Researcher: A tryptophan sits in a loop of our target, a DUF3067 domain-containing protein from Prochlorococcus, at a site it shares with several arginines.

The target sequence is MKPLVVDEIIHYLIHRWGKKYDFRLFKRGKYLYFQMMWGFLGQESFPLNEVEYKKSIADKIEILNRCGYSDEVREWLKKVNSRPRLGRAVSLQLNINERMKEFLI

The starting minibinder is QLLTAKQVLQLLWFASKEYGPDPRFLKSLLRFLRKKGLISKKTADIFISEIDEAVAEDPPDEGDEEYEENYEEKNEKVVEKFLNR

In silico complex, binder last:
């Protein structure tokens, strides 16, 4: 299982939509959600600079890589067709596995 | 004193990161801002319409239809945090 790399994610976003969208990673109920958000780096209302943005993505993919989700996330990025909108993130639902359970404690 | 459109977008981004980008929550937040006199009805309607368009283009899946009746505490917390940032 090949780990996700920050530049891979950013490269994909630029090639698909020309925008460096933000991401959210959170647990709700029995599921872990990885969400692509409508805000993007360089948008006037977006508060993160480039360094902060890359760090934010790096932190999330470190969790995803450590817990064995990299292939699922990569396949989802290939399949996603819609861009995120205000009020409508583009979401991947993940089952919480044993590695992730220990990480969430 | 009214929030600018830029400030409203910053607040909506902040709220989405903090509590999730749920369209019902974000619309409730916009209505809350209008009720408090922080944005005009026109401004609230513009953003609510954009959210409604996004939902119409990509309706939520059956499992995404969780209902929350009361966003009041969440609205107060997010606005307070945003203004004190």
């Amino acid at each position: 299982m090949k780990p996700l790399v920050v530049d891979e994610i950013i490269h994909y976003l630029i090639h698909r939509w020309g925008k460096k969208y933000d991401f959210r990673l959170f647990k709700r109920g029995k599921y872990l959600y990885f969400q692509m958000m409508w805000g993007f780096l360089g948008q006037e209302s977006f508060p993160l600079n480039e360094v902060e943005y890359k760090k934010s993505i790096a932190d999330k993919i470190e969790i995803l890589n450590r817990c064995g989700y990299s292939d699922e996330v990569r396949e989802w990025l290939k399949k996603v067709n819609s861009r995120p909108r205000l009020g409508r993130a583009v979401s991947l639902q993940l089952n919480i596995n044993e590695r992730m359970k220990e990480f969430l404690i | 004193q009214l929030l600018t459109a830029k400030q409203v977008l910053q607040l909506l981004w902040f709220a989405s990161k903090e509590y999730g980008p749920d369209p019902r929550f974000l619309k409730s937040l916009l209505r809350f801002l209008r009720k408090k006199g922080l944005i005009s009805k026109k401004t609230a309607d513009i953003f609510i319409s954009e959210i409604d368009e996004a939902v119409a283009e990509d309706p939520p899946d059956e499992g995404d239809e969780e209902y929350e009746e009361n966003y009041e505490e969440k609205n107060e917390k997010v606005v307070e945090k945003f203004l004190n940032r």

How do they meet?

Modeller: All structures and outcomes here are computed, not measured, and may be mistaken. The binder's first helix lies along that tryptophan, target Trp38, and reaches a strand carrying target Asp22 and Arg24. Its third helix and the following loop face the target loop from Arg85 to Arg88.

Researcher: The first round changes the binder by Glu57→Ile/Pro59→Lys. What happens?

Modeller: Predicted affinity decreases. In the third helix, Glu57 forms a salt bridge with target Arg85, whereas isoleucine only rests against it. Lys59 brings positive charge near target Arg88. Both changes plausibly suit this basic patch poorly.

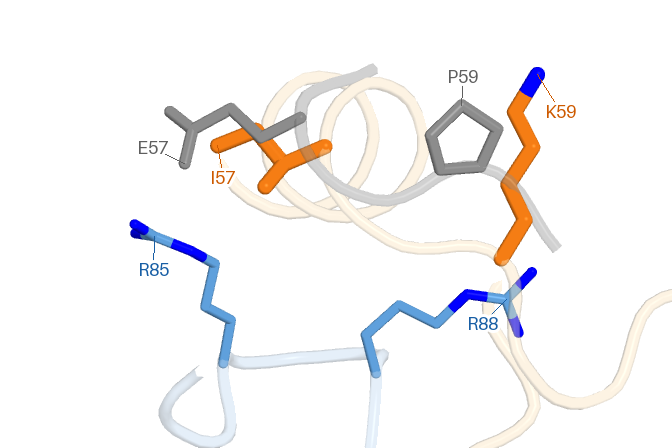
Glu57→Ile/Pro59→Lys by target Arg85 and Arg88, with old side chains gray, new ones orange and target residues blue. These views use one predicted model apiece and draw its polar contacts as dashes; the description keeps to bonds found in a majority of the models.

Researcher: And Tyr19→Glu/Glu66→Asp?

Modeller: Predicted affinity holds steady. Position 19 grazes target Arg24 either way. The shorter Asp66 loses its loop's salt bridge to target Arg28, and binder Trp13 loses its hydrogen bond to target Asp22, so neither link seems essential.

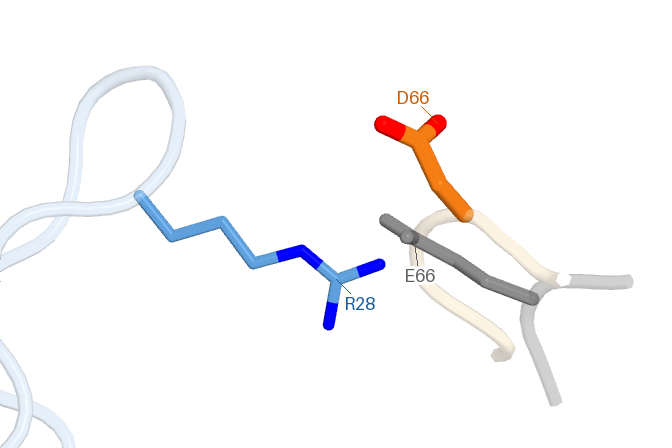
Glu66→Asp beside target Arg28.

Researcher: What about Trp13→Ile/Leu26→Met?

Modeller: Predicted affinity goes down. From the first helix, Trp13 spreads across target Trp38, Phe46 and Pro47. Isoleucine reaches Trp38 and Ser45 but misses Phe46 and Pro47, and nearby hydrogen bonds to the target strand disappear. Position 26 remains peripheral, so I suspect the missing aromatic ring.

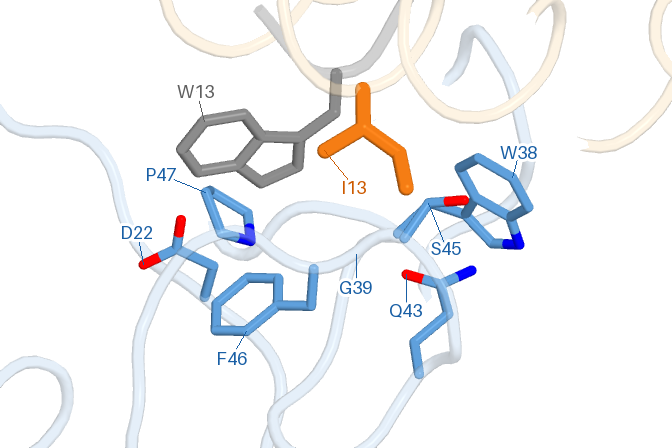
Trp13→Ile among target Asp22, Trp38, Phe46 and Pro47.

Researcher: Pro21→Asn/Glu53→Pro?

Modeller: Predicted affinity falls sharply, and the binder cannot be placed reliably. In the incumbent, our best design so far, loop residue Pro21 nestles against target Gln35, Met37 and Ala89. Asparagine is more polar and flexible, while proline at 53 could disrupt the third helix. Either might be responsible.

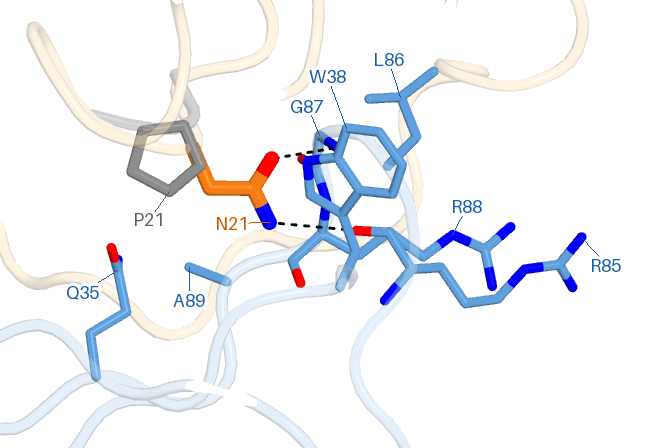
Pro21→Asn near target Gln35 and Ala89.

Researcher: What does Asp22→Ala/Val55→Ala do?

Modeller: It leaves predicted affinity about level. Binder Asp22, in a loop, gives up a glancing contact with target Gly87, and position 55 lets go of target Arg88. Binder Asp58 gains a hydrogen bond to target Ser82, perhaps compensating.

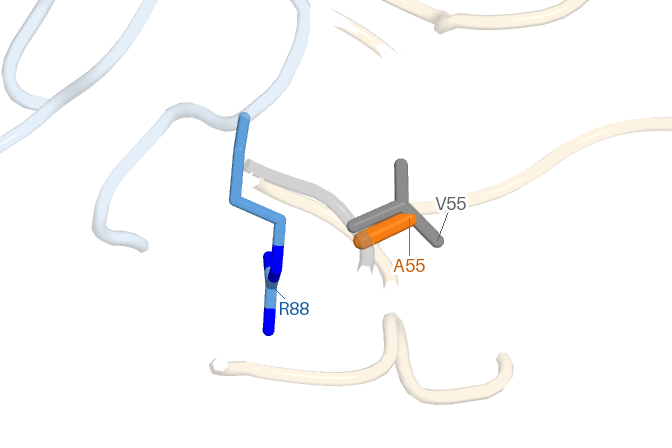
Val55→Ala beside target Arg88.

Researcher: Next is Gln10→Gly/Glu50→Leu.

Modeller: There is little difference in predicted affinity. Glycine loosens the first helix's contact with target Ser45, and Leu50, in the third, only skims target Leu86 despite being hydrophobic. Binder Leu9 and Leu12 pick up contacts with target Glu44 and Trp38 respectively, which may offset this.

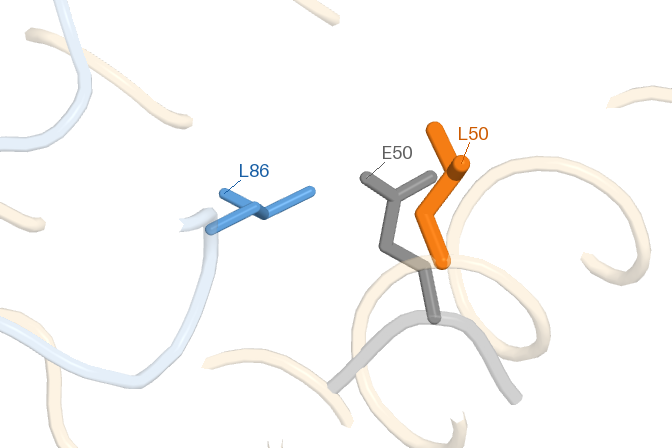
Glu50→Leu beside target Leu86.

Researcher: And Asp22→Ser/Glu50→Asp?

Modeller: Predicted affinity decreases, with no dependable binding arrangement. Aspartate favors helices less than glutamate and has less reach toward target Leu86. But both positions have tolerated other changes, and the old contacts do not settle the cause.

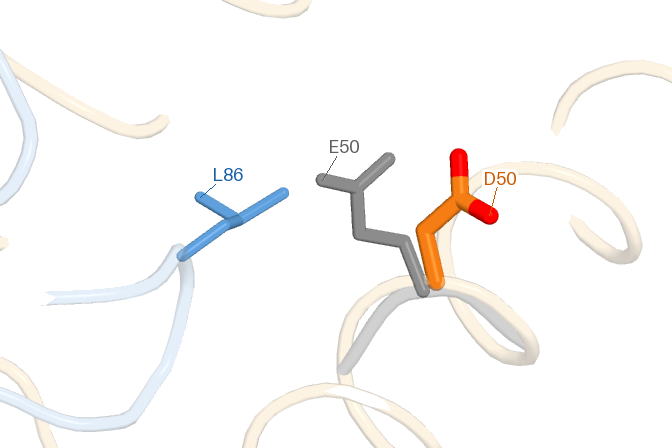
Glu50→Asp by target Leu86, with the variant laid onto the earlier design's pose.

Researcher: How does Lys17→Glu/Ile51→Val fare?

Modeller: Predicted affinity drops steeply, and the placement becomes uncertain. Lys17, in the first helix, pairs with target Asp22 and hydrogen-bonds to the Phe23 backbone. Glutamate would probably repel that aspartate. Valine could also weaken the fit Ile51 has against target Leu86 and Gly87.

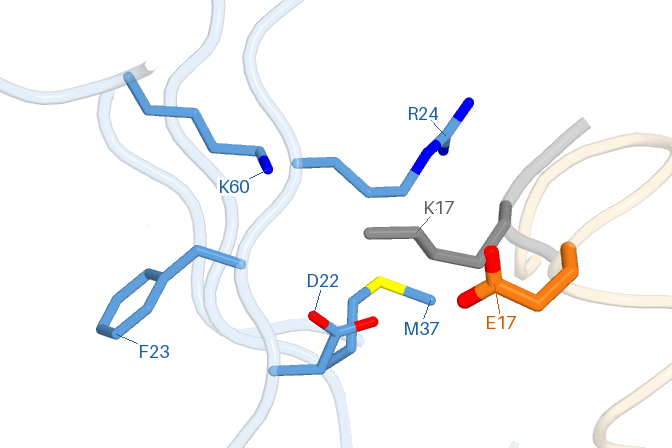
Lys17→Glu near target Asp22, Phe23, Arg24 and Lys60.

Researcher: Lys6→Arg/Gln10→Asp?

Modeller: Predicted affinity is lower. Arg6 gains a salt bridge to target Glu44, and Asp10 a hydrogen bond to target Ser45. Further along the helix, however, Trp13 and Ser16 lose hydrogen bonds to target Asp22 and Arg24. Those also vanish harmlessly with Gln10→Gly/Glu50→Leu, so the explanation is incomplete.

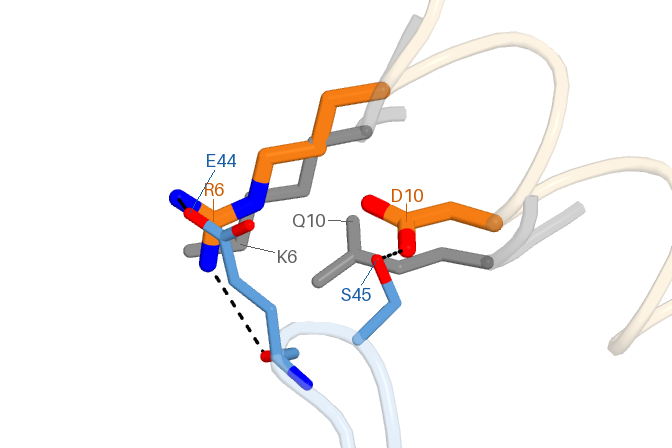
Lys6→Arg/Gln10→Asp against target Glu44 and Ser45.

Researcher: What about Asp58→Asn/Glu62→Tyr?

Modeller: Predicted affinity increases, making this the incumbent. Asn58 keeps the backbone hydrogen bond to target Arg88 and lies against it in place of the salt bridge. Binder Pro60 also meets Arg88, and binder Glu50 pairs with target Arg85. Position 62 stays clear of the target. The loop may simply sit better, though neither change is tested alone.

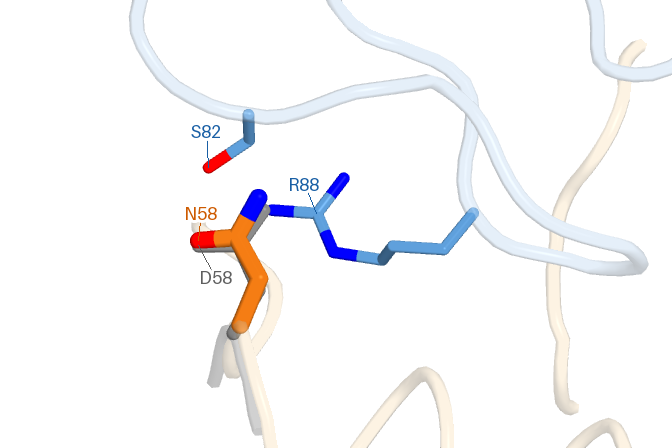
Asp58→Asn beside target Ser82 and Arg88.

Researcher: On that background, Glu18→Gln/Asp22→Pro?

Modeller: Predicted affinity is essentially unchanged. Before and after, position 18 only brushes target Arg24 and position 22 target Gly87, which fits both being at the interface's edge.

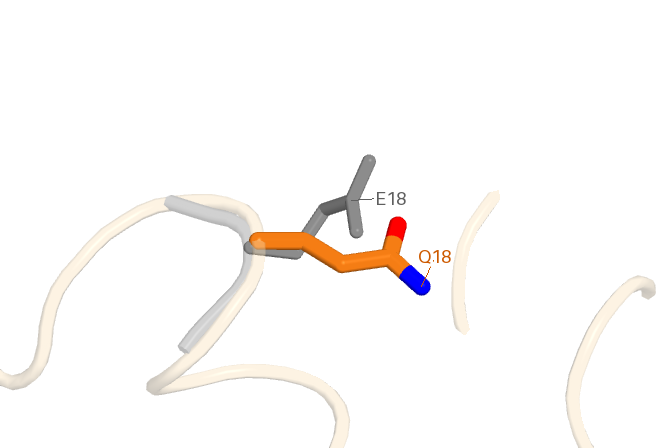
Glu18→Gln, with no target residue close enough to draw.

Researcher: Then Pro23→Ala/Asp64→Ile?

Modeller: Predicted affinity rises greatly, and this becomes the incumbent, carrying Asn58 and Tyr62 forward. Ala23, in the second helix, sits against target Gly87 as proline does, and loop position 64 makes no lasting contact either way. Binder Lys17 now also rests on target Met37. That hardly explains so large a gain, which may involve the binder's own shape.

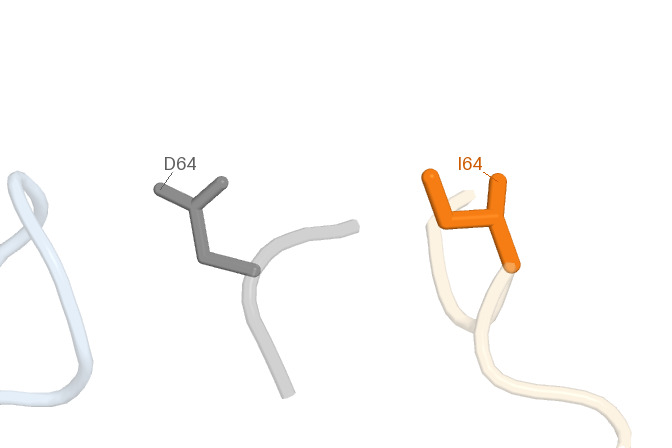
Asp64→Ile, with the old binder laid onto the new pose and no target residue close enough to draw.

Researcher: Lys17→Gly/Gly20→His?

Modeller: A large decrease in predicted affinity follows. Glycine gives up the salt bridge to target Asp22, the hydrogen bonds to the strand and the Met37 contact. His20, in the adjoining loop, gains a hydrogen bond to target Arg28, apparently no substitute for the lysine.

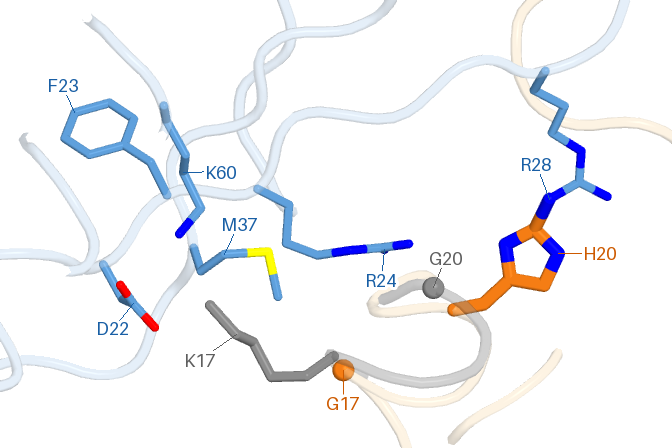
Lys17→Gly/Gly20→His near target Asp22, Arg24, Arg28 and Met37.

Researcher: And Lys17→Arg/Asp22→Gly?

Modeller: Predicted affinity stays about the same. Arginine preserves the salt bridge to target Asp22 and the backbone hydrogen bond to Arg24, and adds a hydrogen bond to target Ser56. Binder Asp22 pairs with target Arg28 in this incumbent, but glycine drops that link without evident cost.

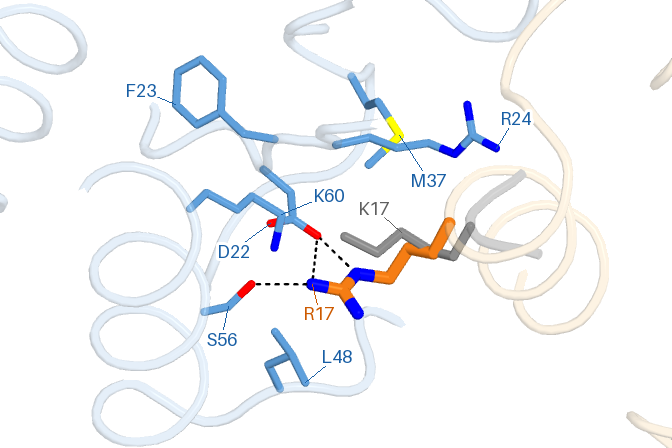
Lys17→Arg near target Asp22, Arg24 and Ser56.

Researcher: What about Lys17→Glu/Asp22→Gln?

Modeller: Predicted affinity plunges. Glu17 puts negative charge beside target Asp22, and the binder shifts. Gln22 loses the Arg28 salt bridge, but so does glycine there, making the charge reversal at 17 the likelier cause.

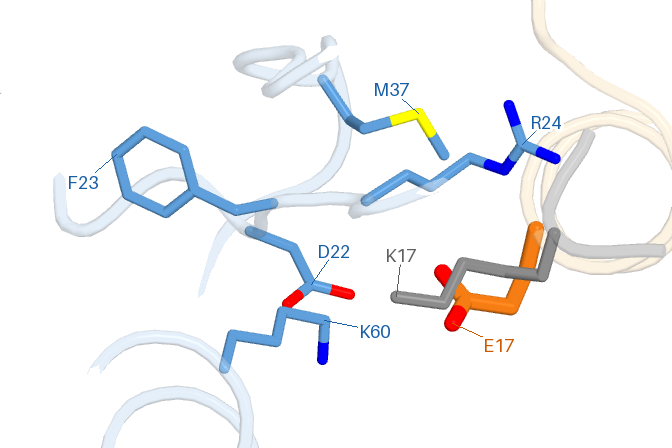
Lys17→Glu beside target Asp22 and Lys60.

Researcher: Lys17→Arg/Ala54→Glu?

Modeller: Predicted affinity decreases greatly. Arg17 still pairs with target Asp22, but it and binder Ser16 lose their hydrogen bonds to Arg24. Glu54, in the third helix, presses against target Arg85 and Arg88 without forming a salt bridge. Since Arg17 is tolerated alongside Gly22, I suspect crowding at 54.

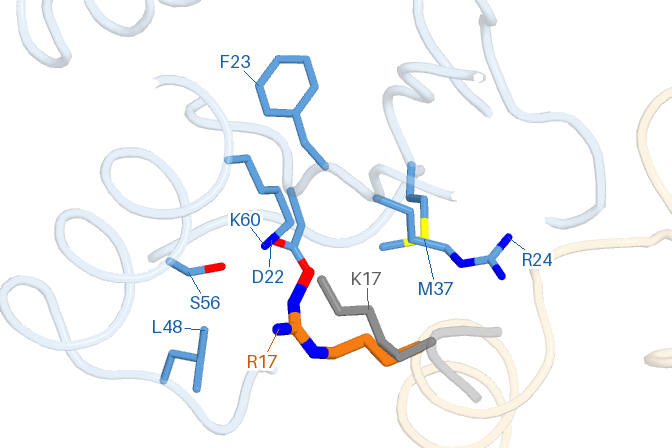
Lys17→Arg near target Asp22, Arg24 and Lys60.

Researcher: How about Pro60→Val/Tyr62→Glu?

Modeller: Predicted affinity scarcely moves. Val60 eases away from target Arg88 while binder Val55 moves onto it, and the restored Glu62 skims target Ala89 to Ser91. Tyrosine at 62 therefore seems dispensable, though the incumbent keeps it.

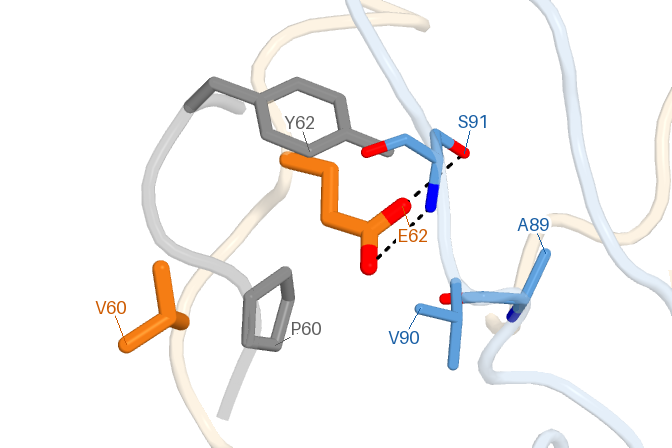
Pro60→Val/Tyr62→Glu near target Ala89, Val90 and Ser91, with the old binder laid onto the new pose.

Researcher: Leu26→His/Ala54→Ile?

Modeller: Predicted affinity is much lower. Ile54 adds contact with target Leu86, but binder Glu53 loses a salt bridge to target Arg85 and Ile51 leaves target Gly87. Bulk at 54 may again push the helix away. His26 only grazes the target, though it could disturb the binder's fold.

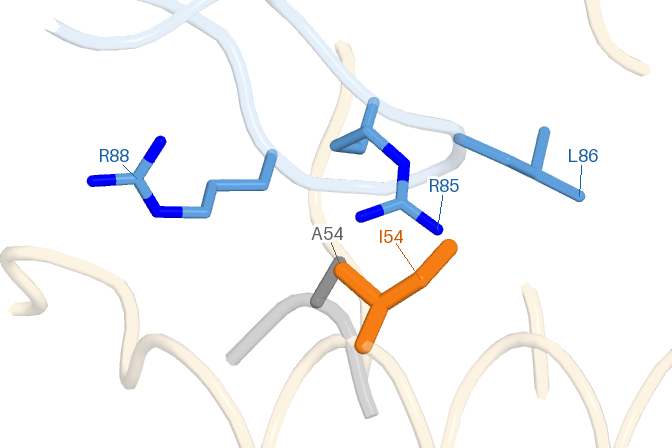
Ala54→Ile against target Arg85, Leu86 and Arg88.

Researcher: And Asp22→Asn/Pro59→Val?

Modeller: Predicted affinity falls heavily. Asn22 gives up the apparently expendable salt bridge to target Arg28. Val59 touches target Ser82 and Arg88, but the backbone hydrogen bonds from positions 58 and 59 to Arg88 are lost. Proline's rigidity may help hold this loop in place.

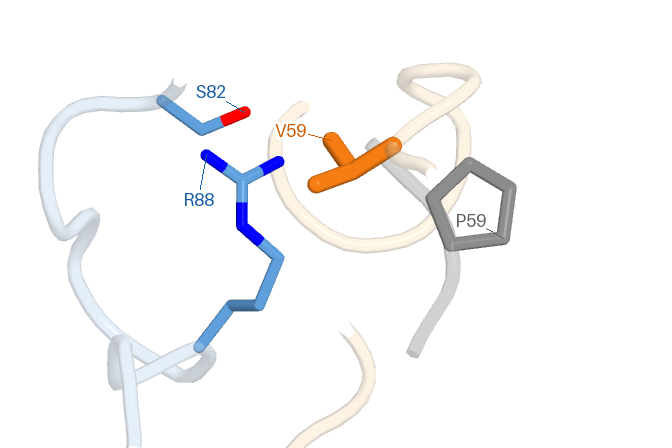
Pro59→Val by target Ser82 and Arg88, with the old binder laid onto the new pose.

Researcher: Which design comes out best overall?

Modeller: The one carrying Pro23→Ala/Asp58→Asn/Glu62→Tyr/Asp64→Ile. Its predicted affinity is far above the starting design's, and its interface is modelled with confidence.

Its sequence is QLLTAKQVLQLLWFASKEYGPDARFLKSLLRFLRKKGLISKKTADIFISEIDEAVAENPPDYGIEEYEENYEEKNEKVVEKFLNR

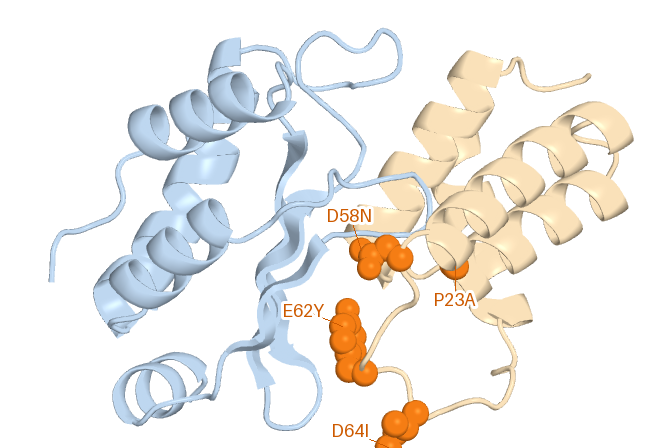
The final complex, with the target pale blue, the binder pale orange and side chains differing from the start as orange spheres.

Researcher: So what does this target want from a binder?

Modeller: The predictions favor a large aromatic at binder position 13, covering target Trp38, Phe46 and Pro47, and a long positive side chain at 17, facing target Asp22. Lysine suits that position, and arginine does in one pairing. They also favor keeping Pro21 by target Gln35 and Ala89, and Ile51 against Leu86 and Gly87.

Along the target's basic loop, they favor a small residue at 54, glutamate at 57 for Arg85, and Asn58 and Pro59 presenting their backbone to Arg88. Ala23 with Ile64 gives the largest predicted gain, for reasons the contacts leave unclear.

They argue against glutamate or glycine at 17, bulk at 54, proline within the third helix and replacing Pro59. Because the changes come in pairs, each of these preferences is an inference. An added salt bridge or hydrogen bond is no guarantee of higher predicted affinity, especially when established contacts slip.